Reshaping a minibinder against a bacterial peroxiredoxin

A phenylalanine sits on a strand of this bacterial thioredoxin-dependent peroxiredoxin, offering its flat, greasy ring to an approaching binder. The site around it also includes a tyrosine, several lysines and prolines, and the beginnings of two helices.

The target sequence: MTQPRVGDPIPPFEMQADDGSTVSSDGLLGRRYVVYFYPKDDTPGCTTQACSLRDNYRRLVATGVEIFGVSPDSVASHVKFREKYDLPYRLLADVGHQIADAFGTWVEKKFAGKTYKGVERTSFIIGPDGRIEHVLPRVKPVEHIDLLIERLAA

The starting minibinder, 64 residues in three helices: SRAEYFEAMAEAVENGEYELFDELYRKFIEENGAIFENLTPEELEAQEEFDDFYAALMEELEAQ

The predicted pose of the binder on its target:
Amino acid sequence: MTQPRVGDPIPPFEMQADDGSTVSSDGLLGRRYVVYFYPKDDTPGCTTQACSLRDNYRRLVATGVEIFGVSPDSVASHVKFREKYDLPYRLLADVGHQIADAFGTWVEKKFAGKTYKGVERTSFIIGPDGRIEHVLPRVKPVEHIDLLIERLAA
Amino acid sequence: SRAEYFEAMAEAVENGEYELFDELYRKFIEENGAIFENLTPEELEAQEEFDDFYAALMEELEAQ
């Protein structure tokens, strides 16, 4: 799938969150939010990224946004990850990577001579009209929080 | 050491020895913990290449 661009309407989605709620694109209309795609719960890079969001959460919510993390992990995995690191935002289960694929974040990667597909760490800032305001593609875990805050303040 | 683990893991992937990679990755995380707040950006970037492959491998196995 081709990655949506700034100004595009987001692909429709509906995912179960770690707290048992259902989060949908239609249900989020009227709200500004961040959906960030990451590869897997409780791996070093994903933990660094999640903890930096947690540690700066007051600054993030002061901009008026809601934050959602998305990975192919199950709801049960998300519950454990959120509890382990005391994350103050919901994690959405994209089991089977369908939503990542729709957002163009399920991409071809190479490692040690092998080609495989995986989640490219990408953040989307989505406006109240359901359109993309910013895209942070190929985000490094340590760079994410500064870039996100910069874009949200714009 | 971290370097020795990284060499062994990369070699396992090159050779298609994914059970060995899984074993090495899990042992590395167990011995070194999941906390990487003290890593340099370069060290974290190198770690992420292995983490990304591990994540993809686990999802593929779960899909089967």
């Amino acid at each position: 799938m081709t990655q949506p661009r700034v100004g595009d309407p987001i692909p429709p989605f509906e995912m179960q969150a770690d707290d048992g709620s259902t989060v949908s694109s239609d249900g989020l209309l009227g709200r500004r939010y961040v959906v960030y795609f990451y590869p897997k719960d409780d791996t070093p890079g994903c933990t660094t990224q999640a903890c930096s969001l947690r540690d700066n959460y007051r600054r993030l919510v002061a901009t008026g946004v809601e934050i959602f993390g998305v990975s192919p992990d199950s709801v049960a995995s998300h519950v454990k990850f959120r509890e382990k690191y005391d994350l103050p935002y919901r994690l959405l289960a994209d089991v089977g990577h369908q939503i990542a694929d729709a957002f163009g974040t399920w991409v071809e990667k190479k490692f040690a001579g092998k080609t495989y597909k995986g989640v490219e760490r990408t953040s989307f800032i989505i406006g109240p009209d359901g359109r993309i305001e910013h895209v942070l593609p190929r985000v490094k875990p340590v760079e994410h929080i500064d870039l996100l805050i910069e874009r949200l303040a714009a | 050491s971290r370097a020795e683990y990284f060499e062994a893991m990369a070699e396992a992937v090159e050779n298609g020895e994914y059970e060995l990679f899984d074993e090495l990755y899990r042992k590395f995380i167990e011995e070194n913990g999941a906390i990487f707040e003290n890593l340099t950006p370069e060290e974290l970037e190198a770690q992420e290449e292995f983490d990304d492959f591990y994540a993809a491998l686990m999802e593929e196995l779960e899909a089967q």

That phenylalanine is the target's Phe111. The binder's third helix began beside it, while also reaching the target's Pro44, Lys40 and Pro141. All structures and binding outcomes here came from computer predictions, with nothing measured in the lab. In each round, a script made changes to the best design so far, the incumbent.

Round 1 tried E17D, Q47G and E49D. The binder's Glu17 had no lasting target contact, while Gln47 lay against the target's Pro44 and Glu49 against its Phe111. Computed binding held about level, and the starting design stayed. Asp49 still reached Phe111. Gly47 gave up Pro44, but the binder's Leu39 and Leu44 now met that proline, perhaps compensating.

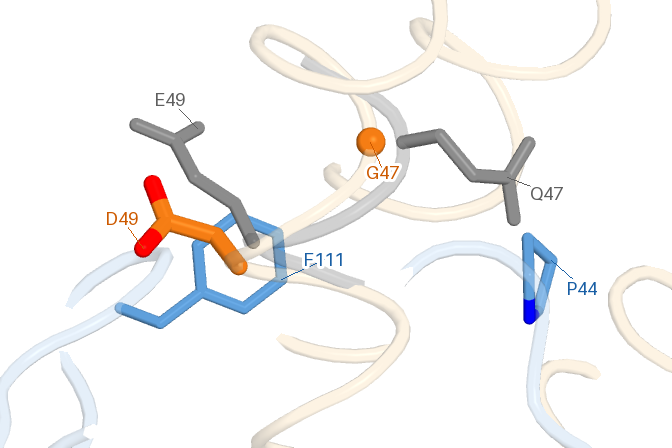
E49D and Q47G near the target's Pro44 and Phe111, with old side chains gray, new ones orange and target residues blue. In every panel, a dashed line is a polar contact in that particular model; the text counts only contacts that most of the models share.

Round 2 combined E49D with D51G and D52E. Besides Glu49's contact with Phe111, the binder had Asp51 against the target's Thr43 and Pro44, and Asp52 in a salt bridge with its Lys109. The variant was predicted to bind far worse and was dropped. It could not be placed reliably on the target. Since E49D had been tolerated before, suspicion fell on the other changes; glycine both removes a side chain and tends to loosen a helix.

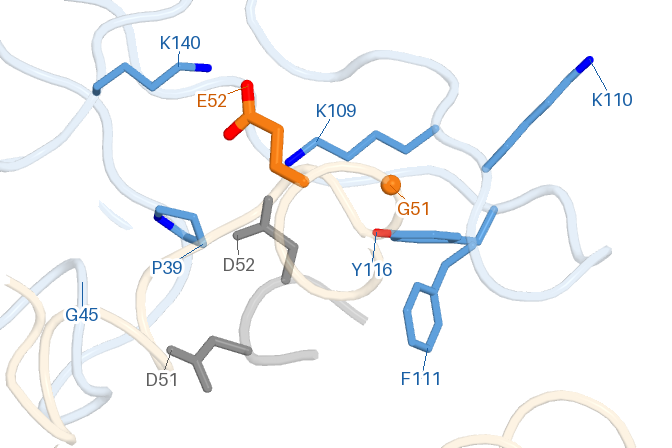
D52E and D51G, laid onto the earlier design's pose, near target residues including Gly45, Lys109 and Phe111.

Round 3 made one change, L44Q, where a leucine in the binder's third helix only grazed the target's Val142. Computed binding went up sharply, and this became the incumbent. Gln44 settled against Val142, the binder's loop residue Phe36 reached the target's Pro141 and Val142, and the neighboring Glu37 gained a hydrogen bond to the target's Thr48. A long polar side chain may suit this edge of the interface by letting the loop seat more closely.

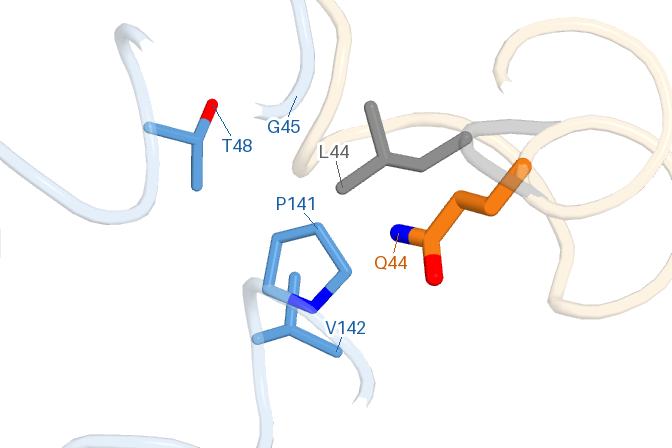
L44Q beside the target's Gly45, Thr48, Pro141 and Val142.

In round 4, Y18A removed a binder ring that just brushed the target's Lys114. Predicted affinity hardly moved, so the incumbent remained. Ala18 made no lasting contact. The binder's first helix lost touch with the target's Phe111 and Ala112 while its second gained Asp42 and Thr43, possibly an even trade.

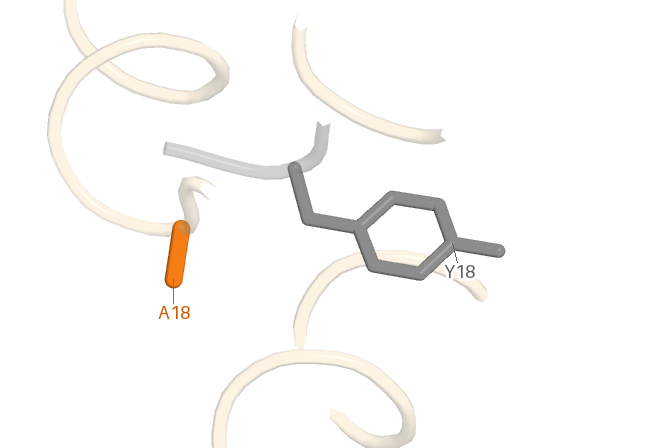
Y18A, with the old binder laid onto the new pose and no target residue close enough to be drawn.

Round 5 paired Q44N with E59F. The binder's Gln44 had rested on the target's Val142, and Glu59 had touched the target's Pro72 and hydrogen-bonded to its His97. The pair was expected to reduce affinity and was set aside. The shorter Asn44 scarcely reached Val142, and the binder's loop lost Pro141 and the bond to Thr48. Phe59 met the target's Lys40, Pro72 and Asp73 but could not replace the hydrogen bond. Either loss could have mattered.

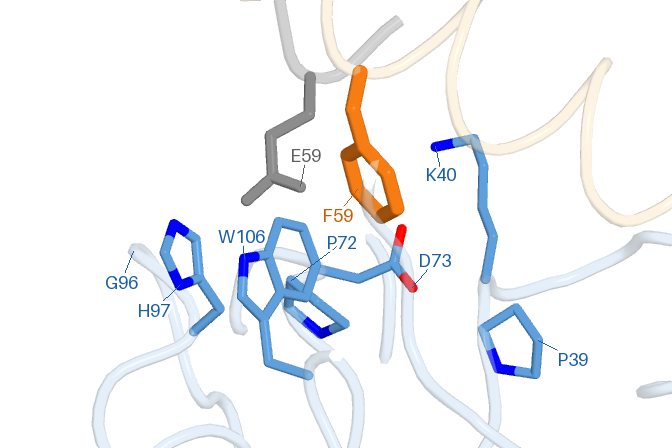
E59F among the target's Lys40, Pro72, Asp73, His97 and Trp106.

Round 6 brought F50M, F53L and E59Q. Both binder phenylalanines leaned on the target's Phe111, Phe53 also met its Tyr116, and Glu59 bonded to its His97. Computed binding fell steeply, leaving the incumbent in place. Met50 and Leu53 kept the same partners, while Gln59 exchanged His97 for the backbone of the target's Pro39. The slimmer side chains may have covered the target's rings less well, though the three effects could not be separated.

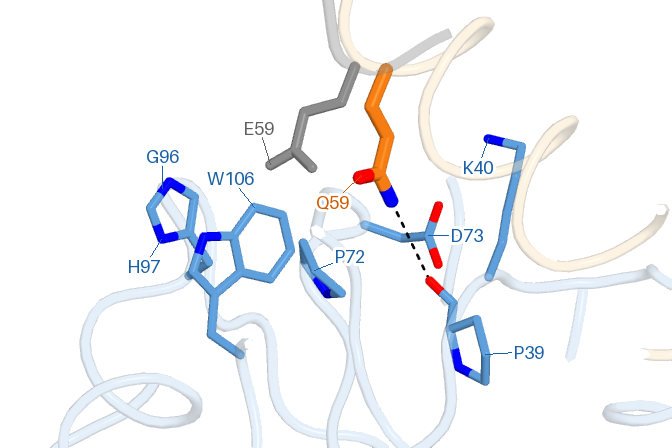
E59Q among the target's Pro39, Lys40, Pro72 and His97.

V13D and Q44Y came in round 7. The binder's Val13 had sat against the target's Phe111 and Ala112, and Gln44 against its Val142. This design was predicted to bind much worse and was discarded. No dependable arrangement of the complex emerged. A charge against a nonpolar patch is usually costly, and a bulky tyrosine might have crowded the binder's loop.

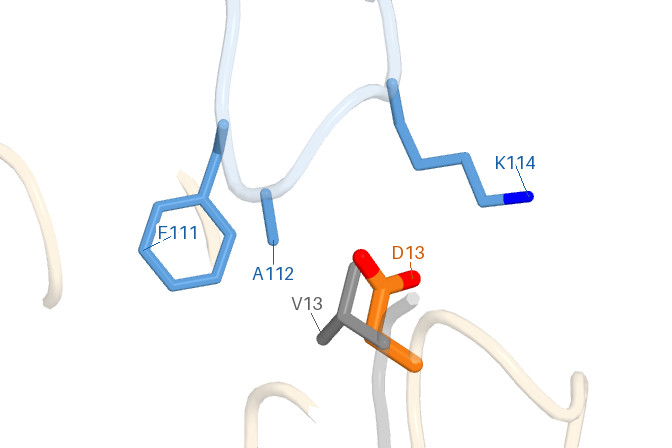
V13D, laid onto the earlier design's pose, beside the target's Phe111, Ala112 and Lys114.

Round 8 tested E14D, F21R and F50L. The binder's Glu14 touched the target's Ala112, while Phe21 skimmed the target's Phe111 and Phe50 pressed against it. Computed binding dropped a long way, and nothing was kept. The binder's position was again too uncertain to read contacts from. One plausible cause was the charged arginine entering the oily cluster around Phe111.

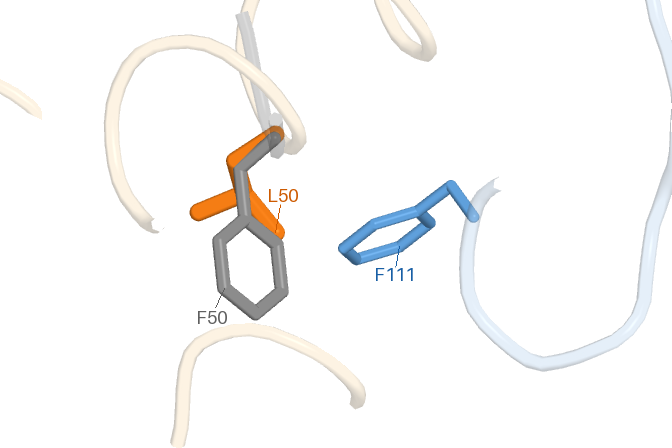
F50L beside the target's Phe111.

Round 9 made N38Q, at a binder loop position with no regular target contact, and F50I, at the ring against the target's Phe111. Together they were expected to enhance affinity, and both passed into a new incumbent. Gln38 stayed clear of the target, and Ile50 kept Phe111. The binder's Val13 gained the target's Lys114 as Glu14 slipped from Ala112. Branched isoleucine may have fitted better, but neither change was tested alone.

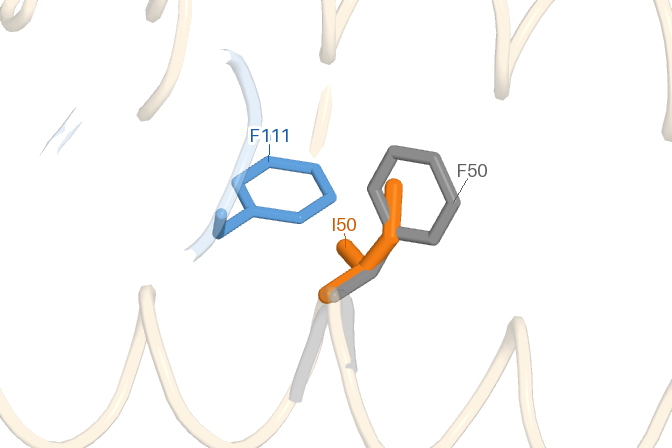
F50I beside the target's Phe111.

Round 10 tried E48Y and D51E. The binder's Glu48 had formed a salt bridge with the target's Arg121 and touched its Pro141, while Asp51 lay against its Thr43 and Pro44. Computed binding went down, and the incumbent stood. Tyr48 reached the target's Lys140 and Pro141, and Glu51 added hydrogen bonds to Thr43 and the Gly45 backbone. Those gains apparently did not repay the lost salt bridge and the contacts shed by the binder's Phe36, Gln44 and Gln47.

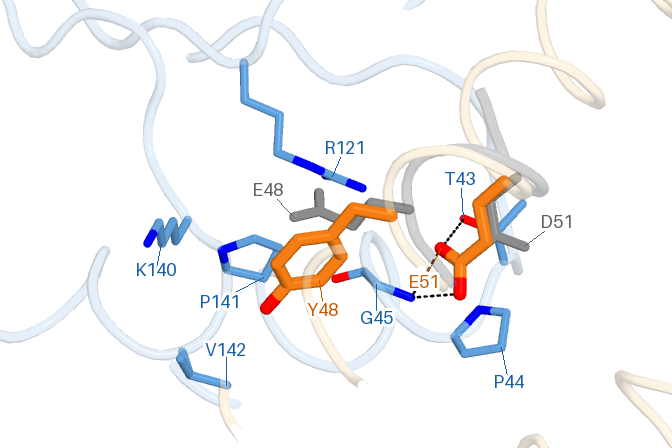
D51E and E48Y near the target's Thr43, Pro44, Gly45, Arg121, Lys140 and Pro141.

The changes in round 11 were E14L, D51N and F53L. The binder's Glu14 was by now only lightly touching the target's Ala112 and Lys114, Asp51 met Thr43 and Pro44, and Phe53 spanned Phe111 and Tyr116. The result was predicted to bind far worse and went no further. Leu14 reached Ala112, Asn51 lost Pro44, and Leu53 retained its partners. F53L had now appeared in two steep declines, hinting that the ring mattered.

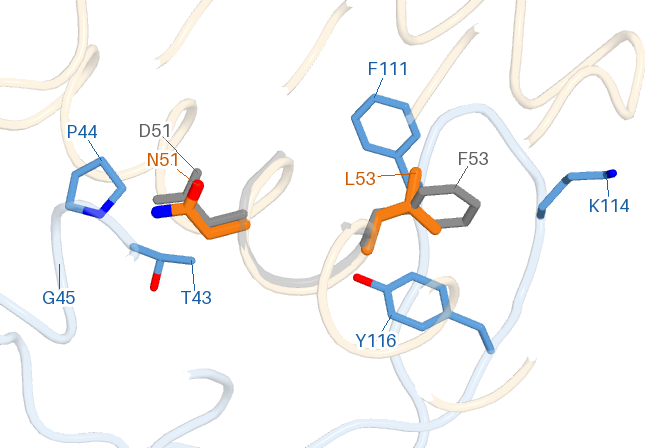
F53L and D51N near the target's Thr43, Pro44, Phe111 and Tyr116.

Round 12 joined F36W to F53Q. The binder's Phe36 nestled among the target's Pro44, Gly45, Thr48, Pro141 and Val142, and Phe53 lay against its Phe111 and Tyr116. The changes were expected to reduce affinity greatly and were rejected. Both new residues kept the old neighbors, though the binder's Gln44 lost Val142, so the contacts explained little. Tryptophan may have been too large, or glutamine too polar.

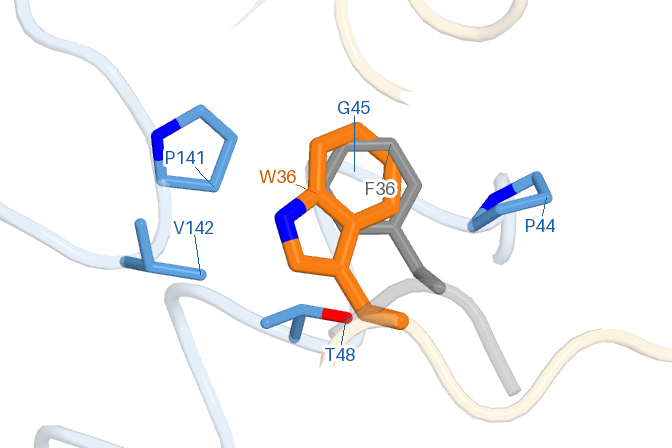
F36W among the target's Pro44, Gly45, Thr48, Pro141 and Val142.

Round 13 revisited Q47G and E49D, at the binder residues touching the target's Pro44 and Phe111, and added E62K, where a glutamate lay at the fringe of the target's Lys40. Computed binding declined, and the incumbent was retained. Asp49 kept Phe111, but the binder's Gly47 and Asp51 both lost Pro44, and Lys62 put a positive charge near Lys40. Since the first two changes had been tolerated in an earlier design, repulsion was a reasonable suspect.

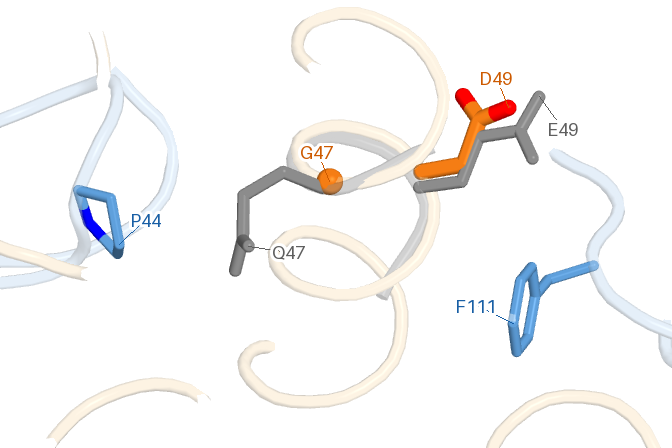
E49D and Q47G near the target's Pro44 and Phe111.

Round 14 made F53D alone, replacing the binder ring that lay against the target's Phe111 and Tyr116. It was predicted to bind far worse and was not adopted. Asp53 still touched both and hydrogen-bonded to Tyr116, but the binder lost its salt bridge to Arg121, its bond to His97 and Met58's contact with Lys40. The ring probably helped seat the whole helix, a job that a small charged group could not do against aromatic partners.

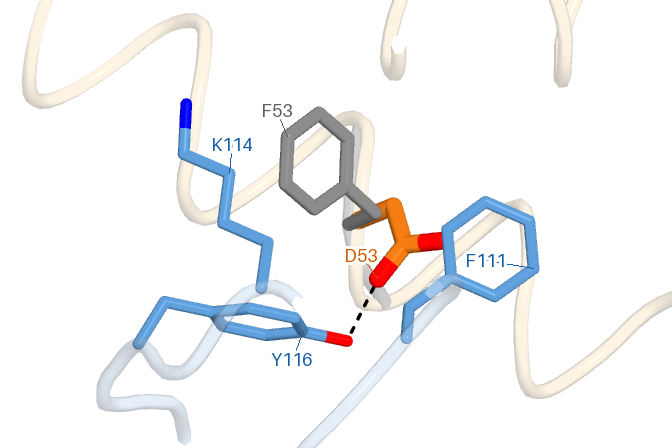
F53D beside the target's Phe111, Lys114 and Tyr116.

Round 15 introduced F6L, D22L and E30K. Of these binder residues, only Phe6 had a consistent target contact, with Phe111. Computed binding rose, and the variant took over as incumbent. None of the new side chains held on to the target, although the binder's Tyr54 gained the target's Thr43. The contacts did not account for the gain, which may have come from how the binder's own helices fitted together.

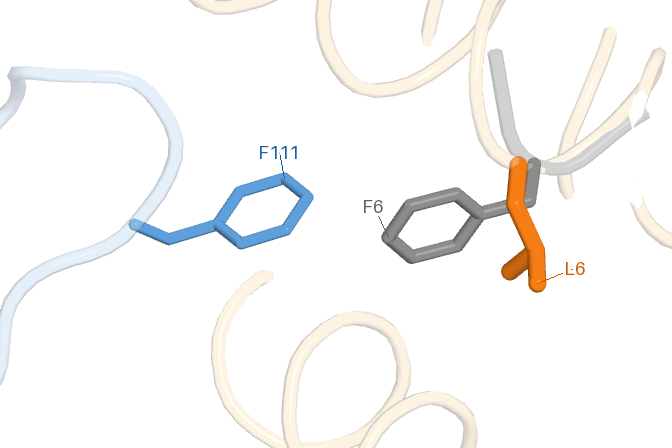
F6L near the target's Phe111.

In round 16, V13I enlarged the binder side chain facing the target's Phe111, Ala112 and Lys114. Expected affinity was much the same, and valine stayed. Ile13 kept Phe111 and Ala112, while the binder's Phe53 shifted from Phe111 to Lys114. The patch seemed able to accommodate either branched, nonpolar residue.

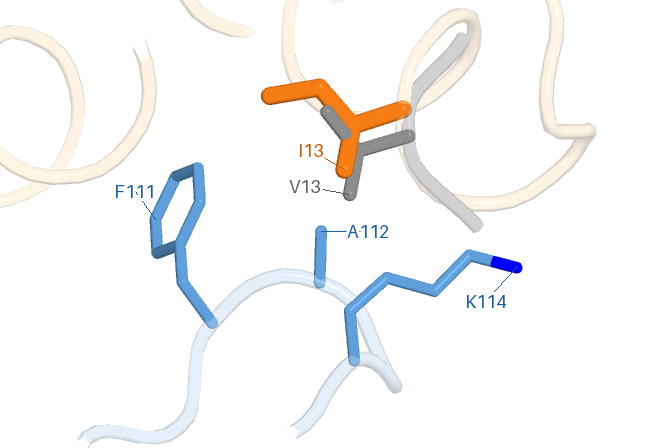
V13I beside the target's Phe111, Ala112 and Lys114.

Round 17 tested E45D, shortening a binder glutamate that had no stable target partner. The design was predicted to bind about as well as the incumbent, which remained. Asp45 did form a salt bridge with the target's Lys140, but such pairs often add little when water competes for both charges.

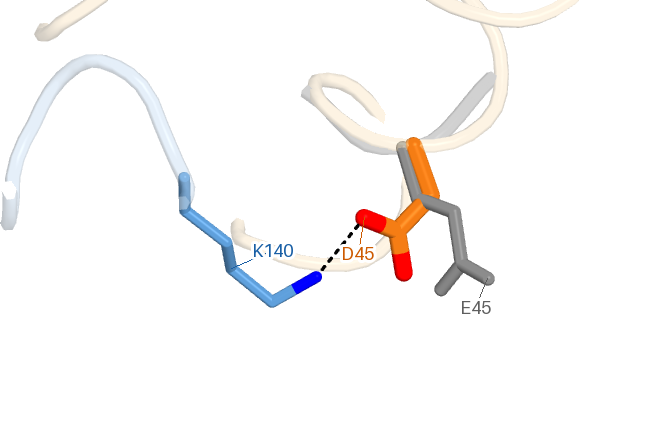
E45D beside the target's Lys140.

Round 18 combined A10W, Q44L and A56E. The binder's Ala10 was just within reach of the target's Phe111 and Ala112, Gln44 now only grazed its Val142, and Ala56 sat against its Tyr116. Computed binding went down heavily, and the changes were dropped. All three new residues touched those same partners, but the binder's Glu37 lost its bond to Thr48. That mirrored round 3, suggesting that leucine again unsettled the loop, although the added bulk at 10 and charge at 56 could also have hurt.

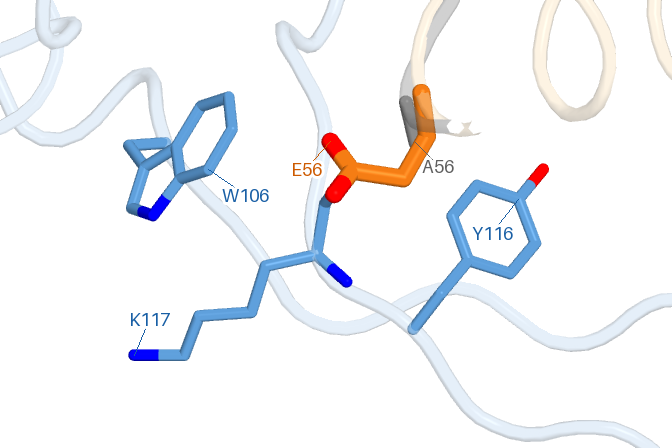
A56E near the target's Trp106, Tyr116 and Lys117.

The best design overall was the incumbent from round 15, carrying F6L, D22L, E30K, N38Q, L44Q and F50I. It had a confidently modelled interface and was predicted to bind far better than the start.

Its sequence: SRAEYLEAMAEAVENGEYELFLELYRKFIKENGAIFEQLTPEEQEAQEEIDDFYAALMEELEAQ

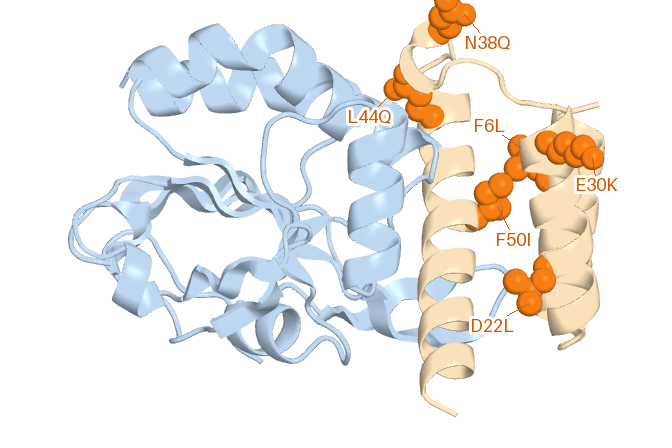
The whole final complex, with the target pale blue, the binder pale orange and side chains that differ from the start as orange spheres.

For this target, the predictions favor a nonpolar cover for Phe111 and Tyr116: a phenylalanine at binder position 53, supported by isoleucine at 50 and valine or isoleucine at 13. Near the target's Pro44, Thr48 and Val142, they favor the binder's Phe36 and Glu37 tucked in close, with glutamine at 44, the one change that raised computed binding by itself. The best design also kept acids along its third helix, with Glu48 at the target's Arg121, Asp51 at Thr43 and Pro44, Asp52 at Lys109 and Glu59 at His97.

The predictions argue most clearly against aspartate at binder position 53 and leucine at 44. More tentatively, since these came with other changes, they discourage replacing those acids, putting charge into the cluster around Phe111, or placing a lysine near the target's Lys40. An added contact was not enough to raise predicted affinity; the better designs kept the aromatic patch, the loop and the charged pairs seated together.